# Notebook: nanobody edits against a MerR-type HTH protein

The target is an HTH merR-type domain-containing protein from Bacteria; the binder is a nanobody (VHH). Residues are numbered sequentially along each chain.

Target sequence: MEKMYYSIGEVAQILGESTSLVRFWSTTFSDFIKPVRNKKGNRLFTAEDLATYKTIHHLVKERGLTLEGTKKRLKDNKEGEDRTVDIIASLNSIKSQLAEIKDMMG

Starting binder, the first parent sequence: QVQLQESGGGLVQPGGSLRLSCAASGSILSIADVGWYRQAPGKQREPVAISLSDGSLWYAEPVKGRFTISRDNAQNKVYLQMNSLKPEDTAVYYCWLNNAATDEDSWGQGTQVTVSS

Computed backbone of the complex, before any changes:
Amino acid sequence: MEKMYYSIGEVAQILGESTSLVRFWSTTFSDFIKPVRNKKGNRLFTAEDLATYKTIHHLVKERGLTLEGTKKRLKDNKEGEDRTVDIIASLNSIKSQLAEIKDMMG
Amino acid sequence: QVQLQESGGGLVQPGGSLRLSCAASGSILSIADVGWYRQAPGKQREPVAISLSDGSLWYAEPVKGRFTISRDNAQNKVYLQMNSLKPEDTAVYYCWLNNAATDEDSWGQGTQVTVSS
């Protein structure tokens, strides 16, 4: 079961990496990793952030991508997700229009 | 809050060398992650050379074998030796430091490096 927030140390343990690496990636991939800060100023990561870390870890360590290549892959995937959301919104709009036509016929 | 000041930038011909220096306030380099990022016009800031507090070094592929990061913890300075410079190395170079104890990032103001004939 995923926690609401993860510390740097928890992310590092989950990835099997150092806290230094987690901090470096938080800075390098700041367009995709959006931690909040607690009262003491420590970074806390959401489950979405953790999923992003796992994706980065896979691309870099297992697929051998550079950090720049990983950023491009993450950007391309986000654009694909946005297109999917647009398609779903269009389908829902069509569904609503069909429901209105059905009501008028009844 | 650690303050960082870069120096050593300038105009250099292709094939030339520069040595960037970054002075940090306080005596925290021994526990800090440090490095150099750069930003060319119209591009995102990108890491160039990183020295992590766990002893790890990382270099971007375009600079491997040409750039060397080093630290002087006693003088609280970080260096970037840049050899065999190319026009594509033209950018503003920023010193970066993360204080592992406070989890705070610090950035310098940047120093311009221009590689041109």

Every structure and every change in binding below was computed by a model; none was measured.

## Mutant 1: glycine in place of Asp103

Asp103 sits in the binder's CDR3. In the parent sequence its side chain formed salt bridges with the target's Arg37 and Arg43 and hydrogen-bonded to the backbone of Arg43, while its own backbone hydrogen-bonded to Arg37. The predicted effect of glycine on binding was strongly detrimental, and the parent was kept. The model found no reliable placement for this mutant. Glycine has no side chain to carry a charge, which probably left the arginines unanswered.

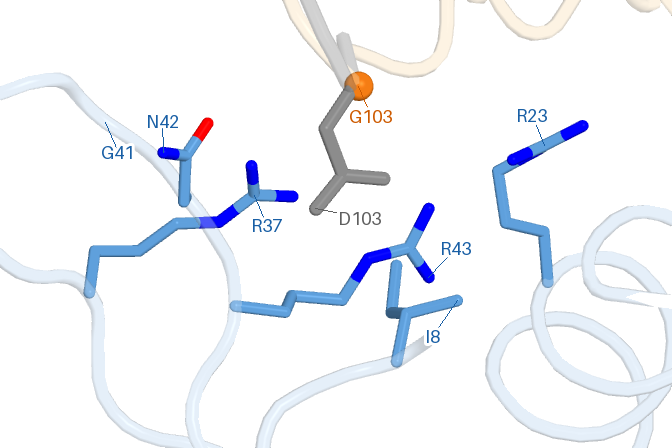
Glycine in place of Asp103, with the old side chain in gray, the new residue in orange and target residues including Arg37 and Arg43 in blue. Here and below, any dashes link polar atoms that lie close in one sampled model; some don't hold up in repeat predictions, and the text doesn't count them.

## Mutant 2: aspartate in place of Asn98, tyrosine in place of Asp103

Both edits fell in CDR3. Asn98 hydrogen-bonded to the target's Arg23 and lay against it; Asp103 held Arg37 and Arg43 as before. Introducing the pair was predicted to lower binding to the target by a wide margin, so the parent stayed. No dependable pose emerged. One edit added a negative charge near arginine and the other removed one; the loss at 103 may have mattered more, but the pair alone cannot show that.

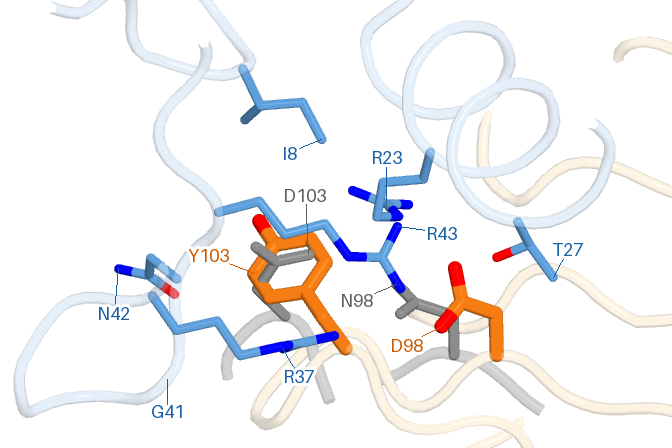
Aspartate in place of Asn98 and tyrosine in place of Asp103, drawn with the target's Arg23, Arg37 and Arg43.

## Mutant 3: leucine in place of Asp54

Asp54, in CDR2, hydrogen-bonded to the target's Ser18, a loop residue. Once the leucine variant was adopted, the binder was expected to bind the target far more loosely, and the parent was retained. The model could not position the mutant with confidence. Leucine's side chain is nonpolar and cannot replace a hydrogen bond to serine, a likely part of the cost.

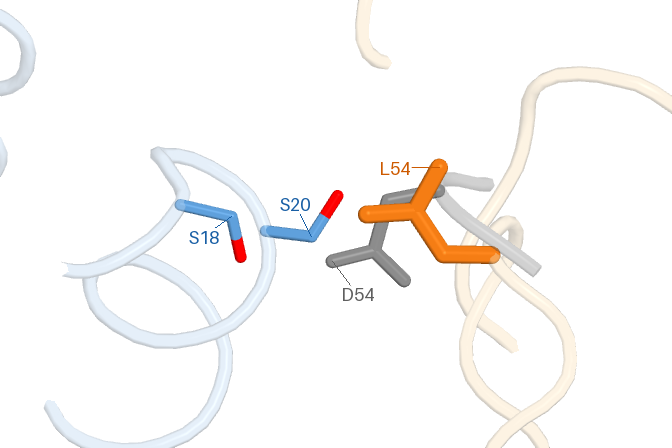
Leucine in place of Asp54, drawn with the target's Ser18 and Ser20.

## Mutant 4: proline in place of Asp33, asparagine in place of Ser53

Asp33, in CDR1, made a hydrogen bond to the target's Ser20 and a salt bridge with its Arg23. Ser53, in CDR2, also hydrogen-bonded to Ser20. The predicted effect of the pair on binding was favorable, and this mutant became the parent sequence. Pro33 rested against Ser20 and Arg23 without the salt bridge. Asn53 touched Ser20 more fully, with hydrogen bonds that included one from its own backbone. Asp54 lost its bond to Ser18, while Asn98 gained one to Arg43. Asparagine's longer polar side chain may have helped at Ser20, but the two edits were not separated.

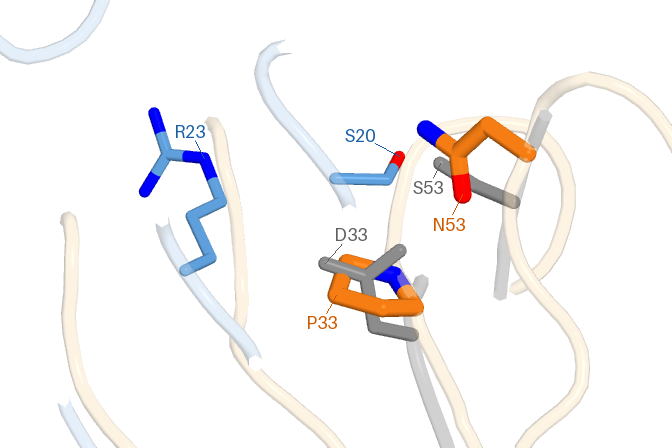
Proline in place of Asp33 and asparagine in place of Ser53, drawn with the target's Ser20 and Arg23.

## Mutant 5: alanine in place of Leu52, phenylalanine in place of Asp103

Leu52, in CDR2, packed against the target's Ser20 and Leu21. Asp103 now formed salt bridges with Arg23, Arg37 and Arg43. Introducing both edits was predicted to lower binding to the target severely; the parent was kept. The mutant had no trustworthy pose. It gave up nonpolar bulk at one site and negative charge at the other, and either loss could have contributed.

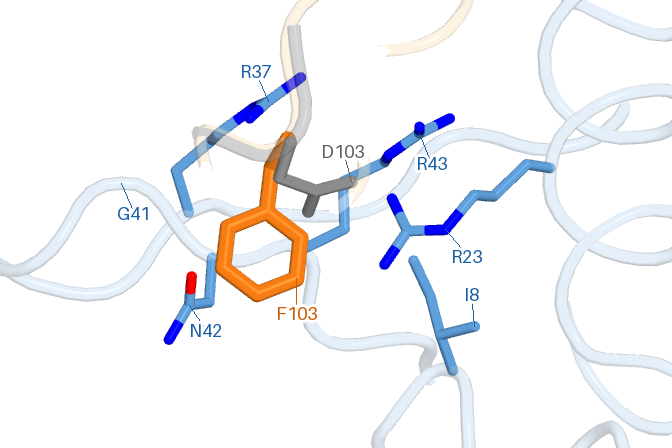
Alanine in place of Leu52 came with the edit drawn here, phenylalanine in place of Asp103, shown with the target's Arg23, Arg37 and Arg43.

## Mutant 6: asparagine in place of Asp103

Asp103 still bridged the target's three arginines, at 23, 37 and 43. Once the asparagine variant was adopted, the binder was predicted to bind the target much more loosely, and the parent stayed. This time there was a pose to read: the backbone hydrogen bond to Arg37 and the packing on Arg43 survived, but every salt bridge was gone, along with Asn98's bond to Arg43. Asparagine is close to aspartate in size but uncharged, so the missing charge is the likeliest reason.

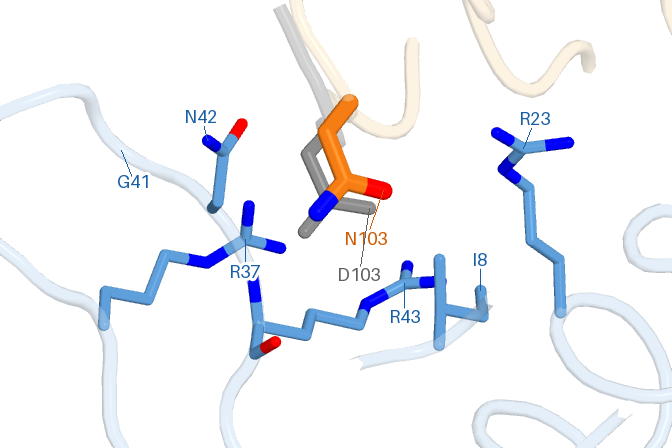
Asparagine in place of Asp103, drawn with the target's Arg23, Arg37 and Arg43.

## Mutant 7: glutamine in place of Ala100

Ala100, in CDR3, only grazed the target's Arg23. The predicted effect of glutamine on binding was detrimental, and the parent was kept. Yet Gln100 packed against Arg23, and Leu52 picked up contact with the target's Phe24. The contacts do not explain the decline.

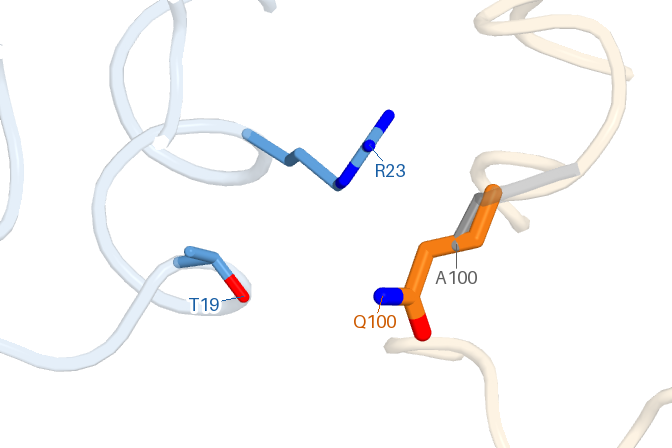
Glutamine in place of Ala100, drawn with the target's Thr19 and Arg23.

## Mutant 8: asparagine in place of Pro33, valine in place of Ile50

Pro33 lay against the target's Ser20 and Arg23; Ile50, in CDR2, packed on Phe24. Introducing the two edits was predicted to leave binding to the target essentially intact, and the parent was not replaced. Asn33 hydrogen-bonded to Ser20, and Val50 kept the contact with Phe24. Asp54 regained Ser18, but Asn98 lost its hydrogen bonds to Arg23 and Arg43. These gains and losses may have offset one another.

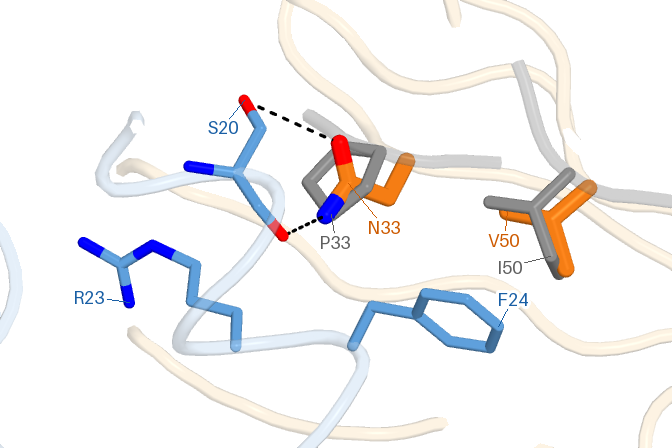
Asparagine in place of Pro33 and valine in place of Ile50, drawn with the target's Ser20, Arg23 and Phe24.

## Mutant 9: isoleucine in place of Leu52

Leu52 packed on the target's Ser20 and Leu21. Once the isoleucine variant was adopted, the binder was expected to bind the target more loosely, and the parent was retained. Ile52 kept both contacts and even added a backbone hydrogen bond to Ser20, though Glu61 of the binder lost its contact with Thr66. The two side chains are equally greasy but branch differently, so shape may be the issue; the contacts do not settle it.

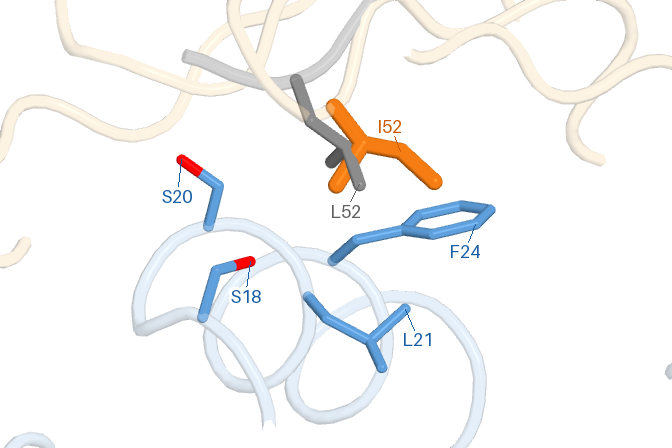
Isoleucine in place of Leu52, drawn with the target's Ser20, Leu21 and Phe24.

## Mutant 10: phenylalanine in place of Ala100

Ala100 made only slight contact with the target's Arg23. The predicted effect of phenylalanine on binding was heavily detrimental, so the parent stayed. Phe100 did pack on Arg23, but Asn98 lost its hydrogen bond to Arg43. A large side chain here probably disturbs its neighbors, which would also fit the poorer result with glutamine.

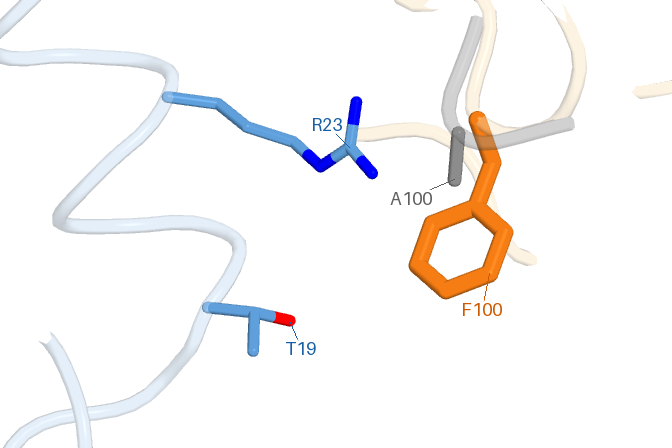
Phenylalanine in place of Ala100, drawn with the target's Thr19 and Arg23.

## Mutant 11: threonine in place of Asp103, tyrosine in place of Asp105

Both positions are in CDR3. Asp103 bridged the target's arginines, and Asp105 hydrogen-bonded to Thr27 and packed on it. Introducing this pair was predicted to lower binding to the target drastically; the parent was kept. No pose could be trusted. Two negative charges vanished together beside a positively charged surface, a plausible cause, though the share owed to Asp105 is unknown.

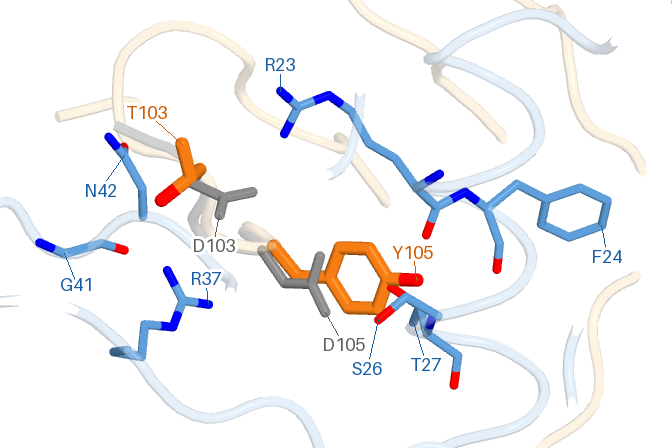
Threonine in place of Asp103 and tyrosine in place of Asp105, drawn with the target's Arg23, Thr27 and Arg37.

## Mutant 12: aspartate in place of Pro33, glutamine in place of Ala100

Pro33 touched the target's Ser20 and Arg23, and Ala100 brushed Arg23. Once both edits were adopted, the binder was predicted to bind the target more loosely, and the parent stayed. Asp33 hydrogen-bonded to Ser20 without a salt bridge to Arg23; Gln100 bonded to Ser20 and packed on Arg23. Asn53 lost its hydrogen bonds to Ser20. The new polar contacts may simply have replaced old ones.

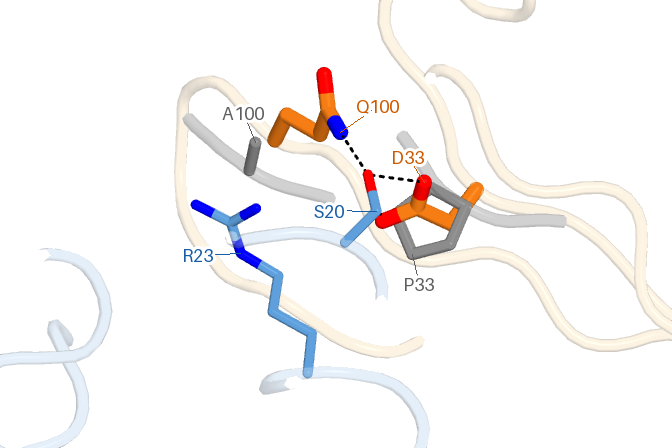
Aspartate in place of Pro33 and glutamine in place of Ala100, drawn with the target's Ser20 and Arg23.

## Mutant 13: serine in place of Ala32, leucine in place of Glu104

Ala32, in CDR1, had no steady contact with the target. Glu104, in CDR3, came only marginally near Arg37. The predicted effect of the pair on binding was favorable, and this mutant became the parent sequence. Neither new residue changed its contacts; elsewhere, Leu52 gained packing on Phe24. That same gain appeared in weaker mutants, so the contacts leave the improvement unexplained.

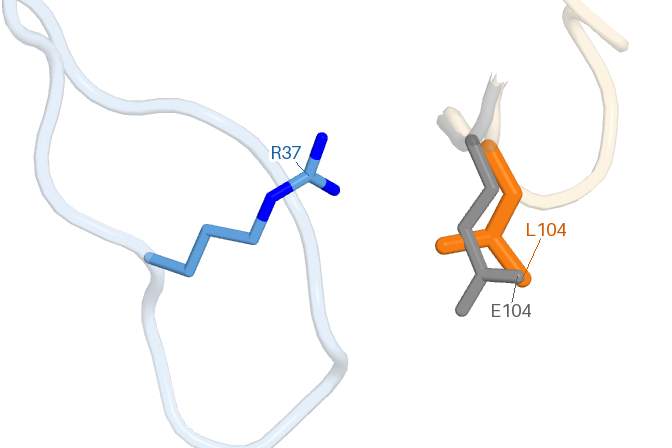
Leucine in place of Glu104, drawn with the target's Arg37.

## Mutant 14: asparagine in place of Pro33, serine in place of Asn53

Pro33 rested on the target's Ser20 and Arg23, while Asn53 packed on Ser20 and hydrogen-bonded to it. Introducing the pair was predicted to lower binding to the target greatly, and the parent was kept. Asn33 and Ser53 each still hydrogen-bonded to Ser20, but contact with Arg23 at position 33 was gone, as was Asn98's bond to Arg43. Serine's shorter side chain reaches less far, which may be part of the reason.

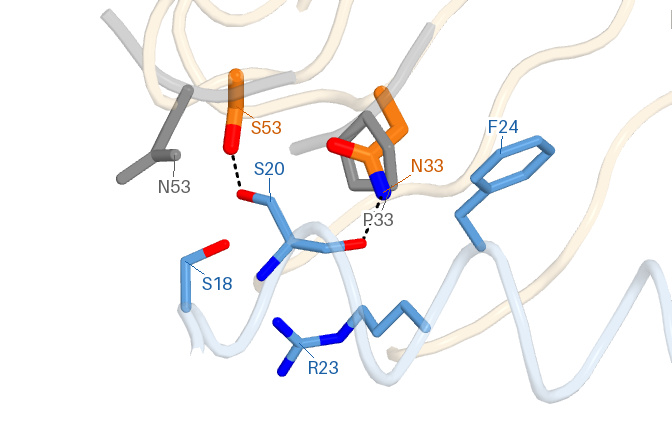
Asparagine in place of Pro33 and serine in place of Asn53, drawn with the target's Ser18, Ser20 and Arg23.

## Mutant 15: tyrosine in place of Ile50

Ile50 packed on the target's Phe24. Once the tyrosine variant was adopted, the binder was expected to bind the target far more loosely, and the parent was retained. The model offered no credible pose. Tyrosine is much bulkier than isoleucine and was probably too large for this spot.

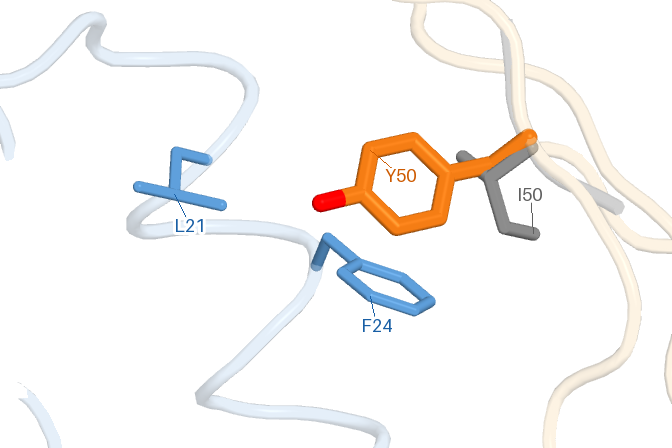
Tyrosine in place of Ile50, drawn with the target's Leu21 and Phe24.

## Mutant 16: aspartate in place of Asn98

Asn98 hydrogen-bonded to the target's Arg23 and Arg43 and packed on Arg23. The predicted effect of aspartate on binding was favorable, and this mutant became the parent sequence. Asp98 formed salt bridges with both arginines. Asp103 gave up its salt bridge with Arg37, and Asp105 its hydrogen bond to Thr27. A negative charge between two arginines likely outweighed those losses.

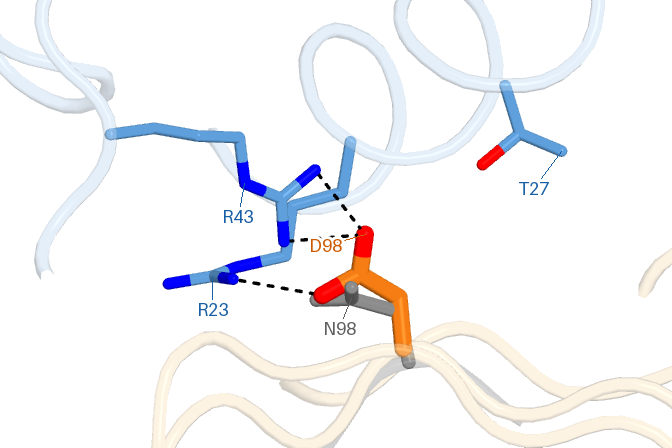
Aspartate in place of Asn98, drawn with the target's Arg23, Thr27 and Arg43.

## Mutant 17: glutamate in place of Asn99, leucine in place of Asp103

Asn99, in CDR3, hardly met the target's Arg23. Asp103 bridged Arg23 and Arg43. Introducing both edits was predicted to lower binding to the target sharply, and the parent stayed. The pose was again unreliable. A new negative charge at 99 evidently did not make up for the one lost at 103.

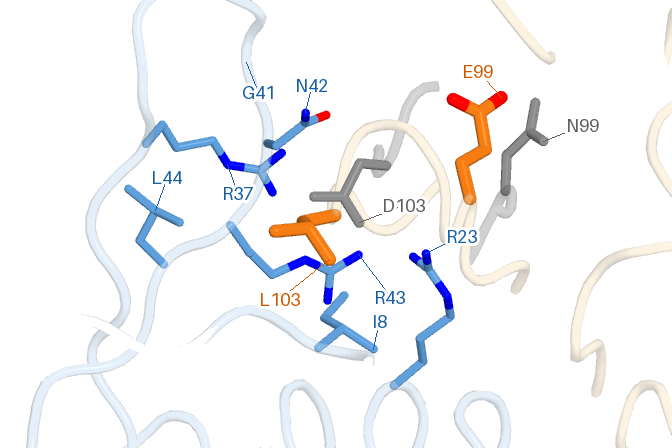
Glutamate in place of Asn99 and leucine in place of Asp103, drawn with the target's Arg23, Arg37 and Arg43.

## Final sequence

The parent sequence left standing was mutant 16, predicted to bind far better than the starting design. It carries Ser32, Pro33, Asn53, Asp98 and Leu104.

Final binder: QVQLQESGGGLVQPGGSLRLSCAASGSILSISPVGWYRQAPGKQREPVAISLNDGSLWYAEPVKGRFTISRDNAQNKVYLQMNSLKPEDTAVYYCWLDNAATDLDSWGQGTQVTVSS

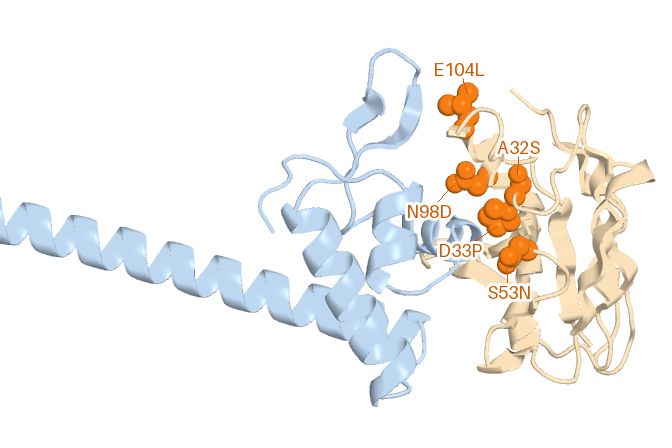
The whole final complex, with the target in pale blue, the binder in pale orange and the side chains that differ from the start as orange spheres.

## What this target wants from a binder

The predictions favor negative charge opposite the target's Arg23, Arg37 and Arg43. Asp103 is the clearest case: every replacement was predicted to be much worse, including asparagine and glycine tested alone. Aspartate at 98 helped once Asp103 was in place.

Around Phe24, the model favors nonpolar side chains of the right size. Leucine suited position 52 better than isoleucine. Isoleucine suited position 50, where tyrosine failed and valine was tolerated alongside another edit. Pro47 and Trp58 also pack on Phe24, while Tyr37, Trp96 and Trp107 line Thr27; none of these was varied.

Near Ser20, proline at 33 with asparagine at 53 is the favored combination, though their separate shares are unresolved. Asp54 is best kept, even though its bond to Ser18 came and went. Position 100 should stay small, since glutamine and phenylalanine both scored as poorer choices there. Above all, the predictions advise against trading Asp103 for anything uncharged.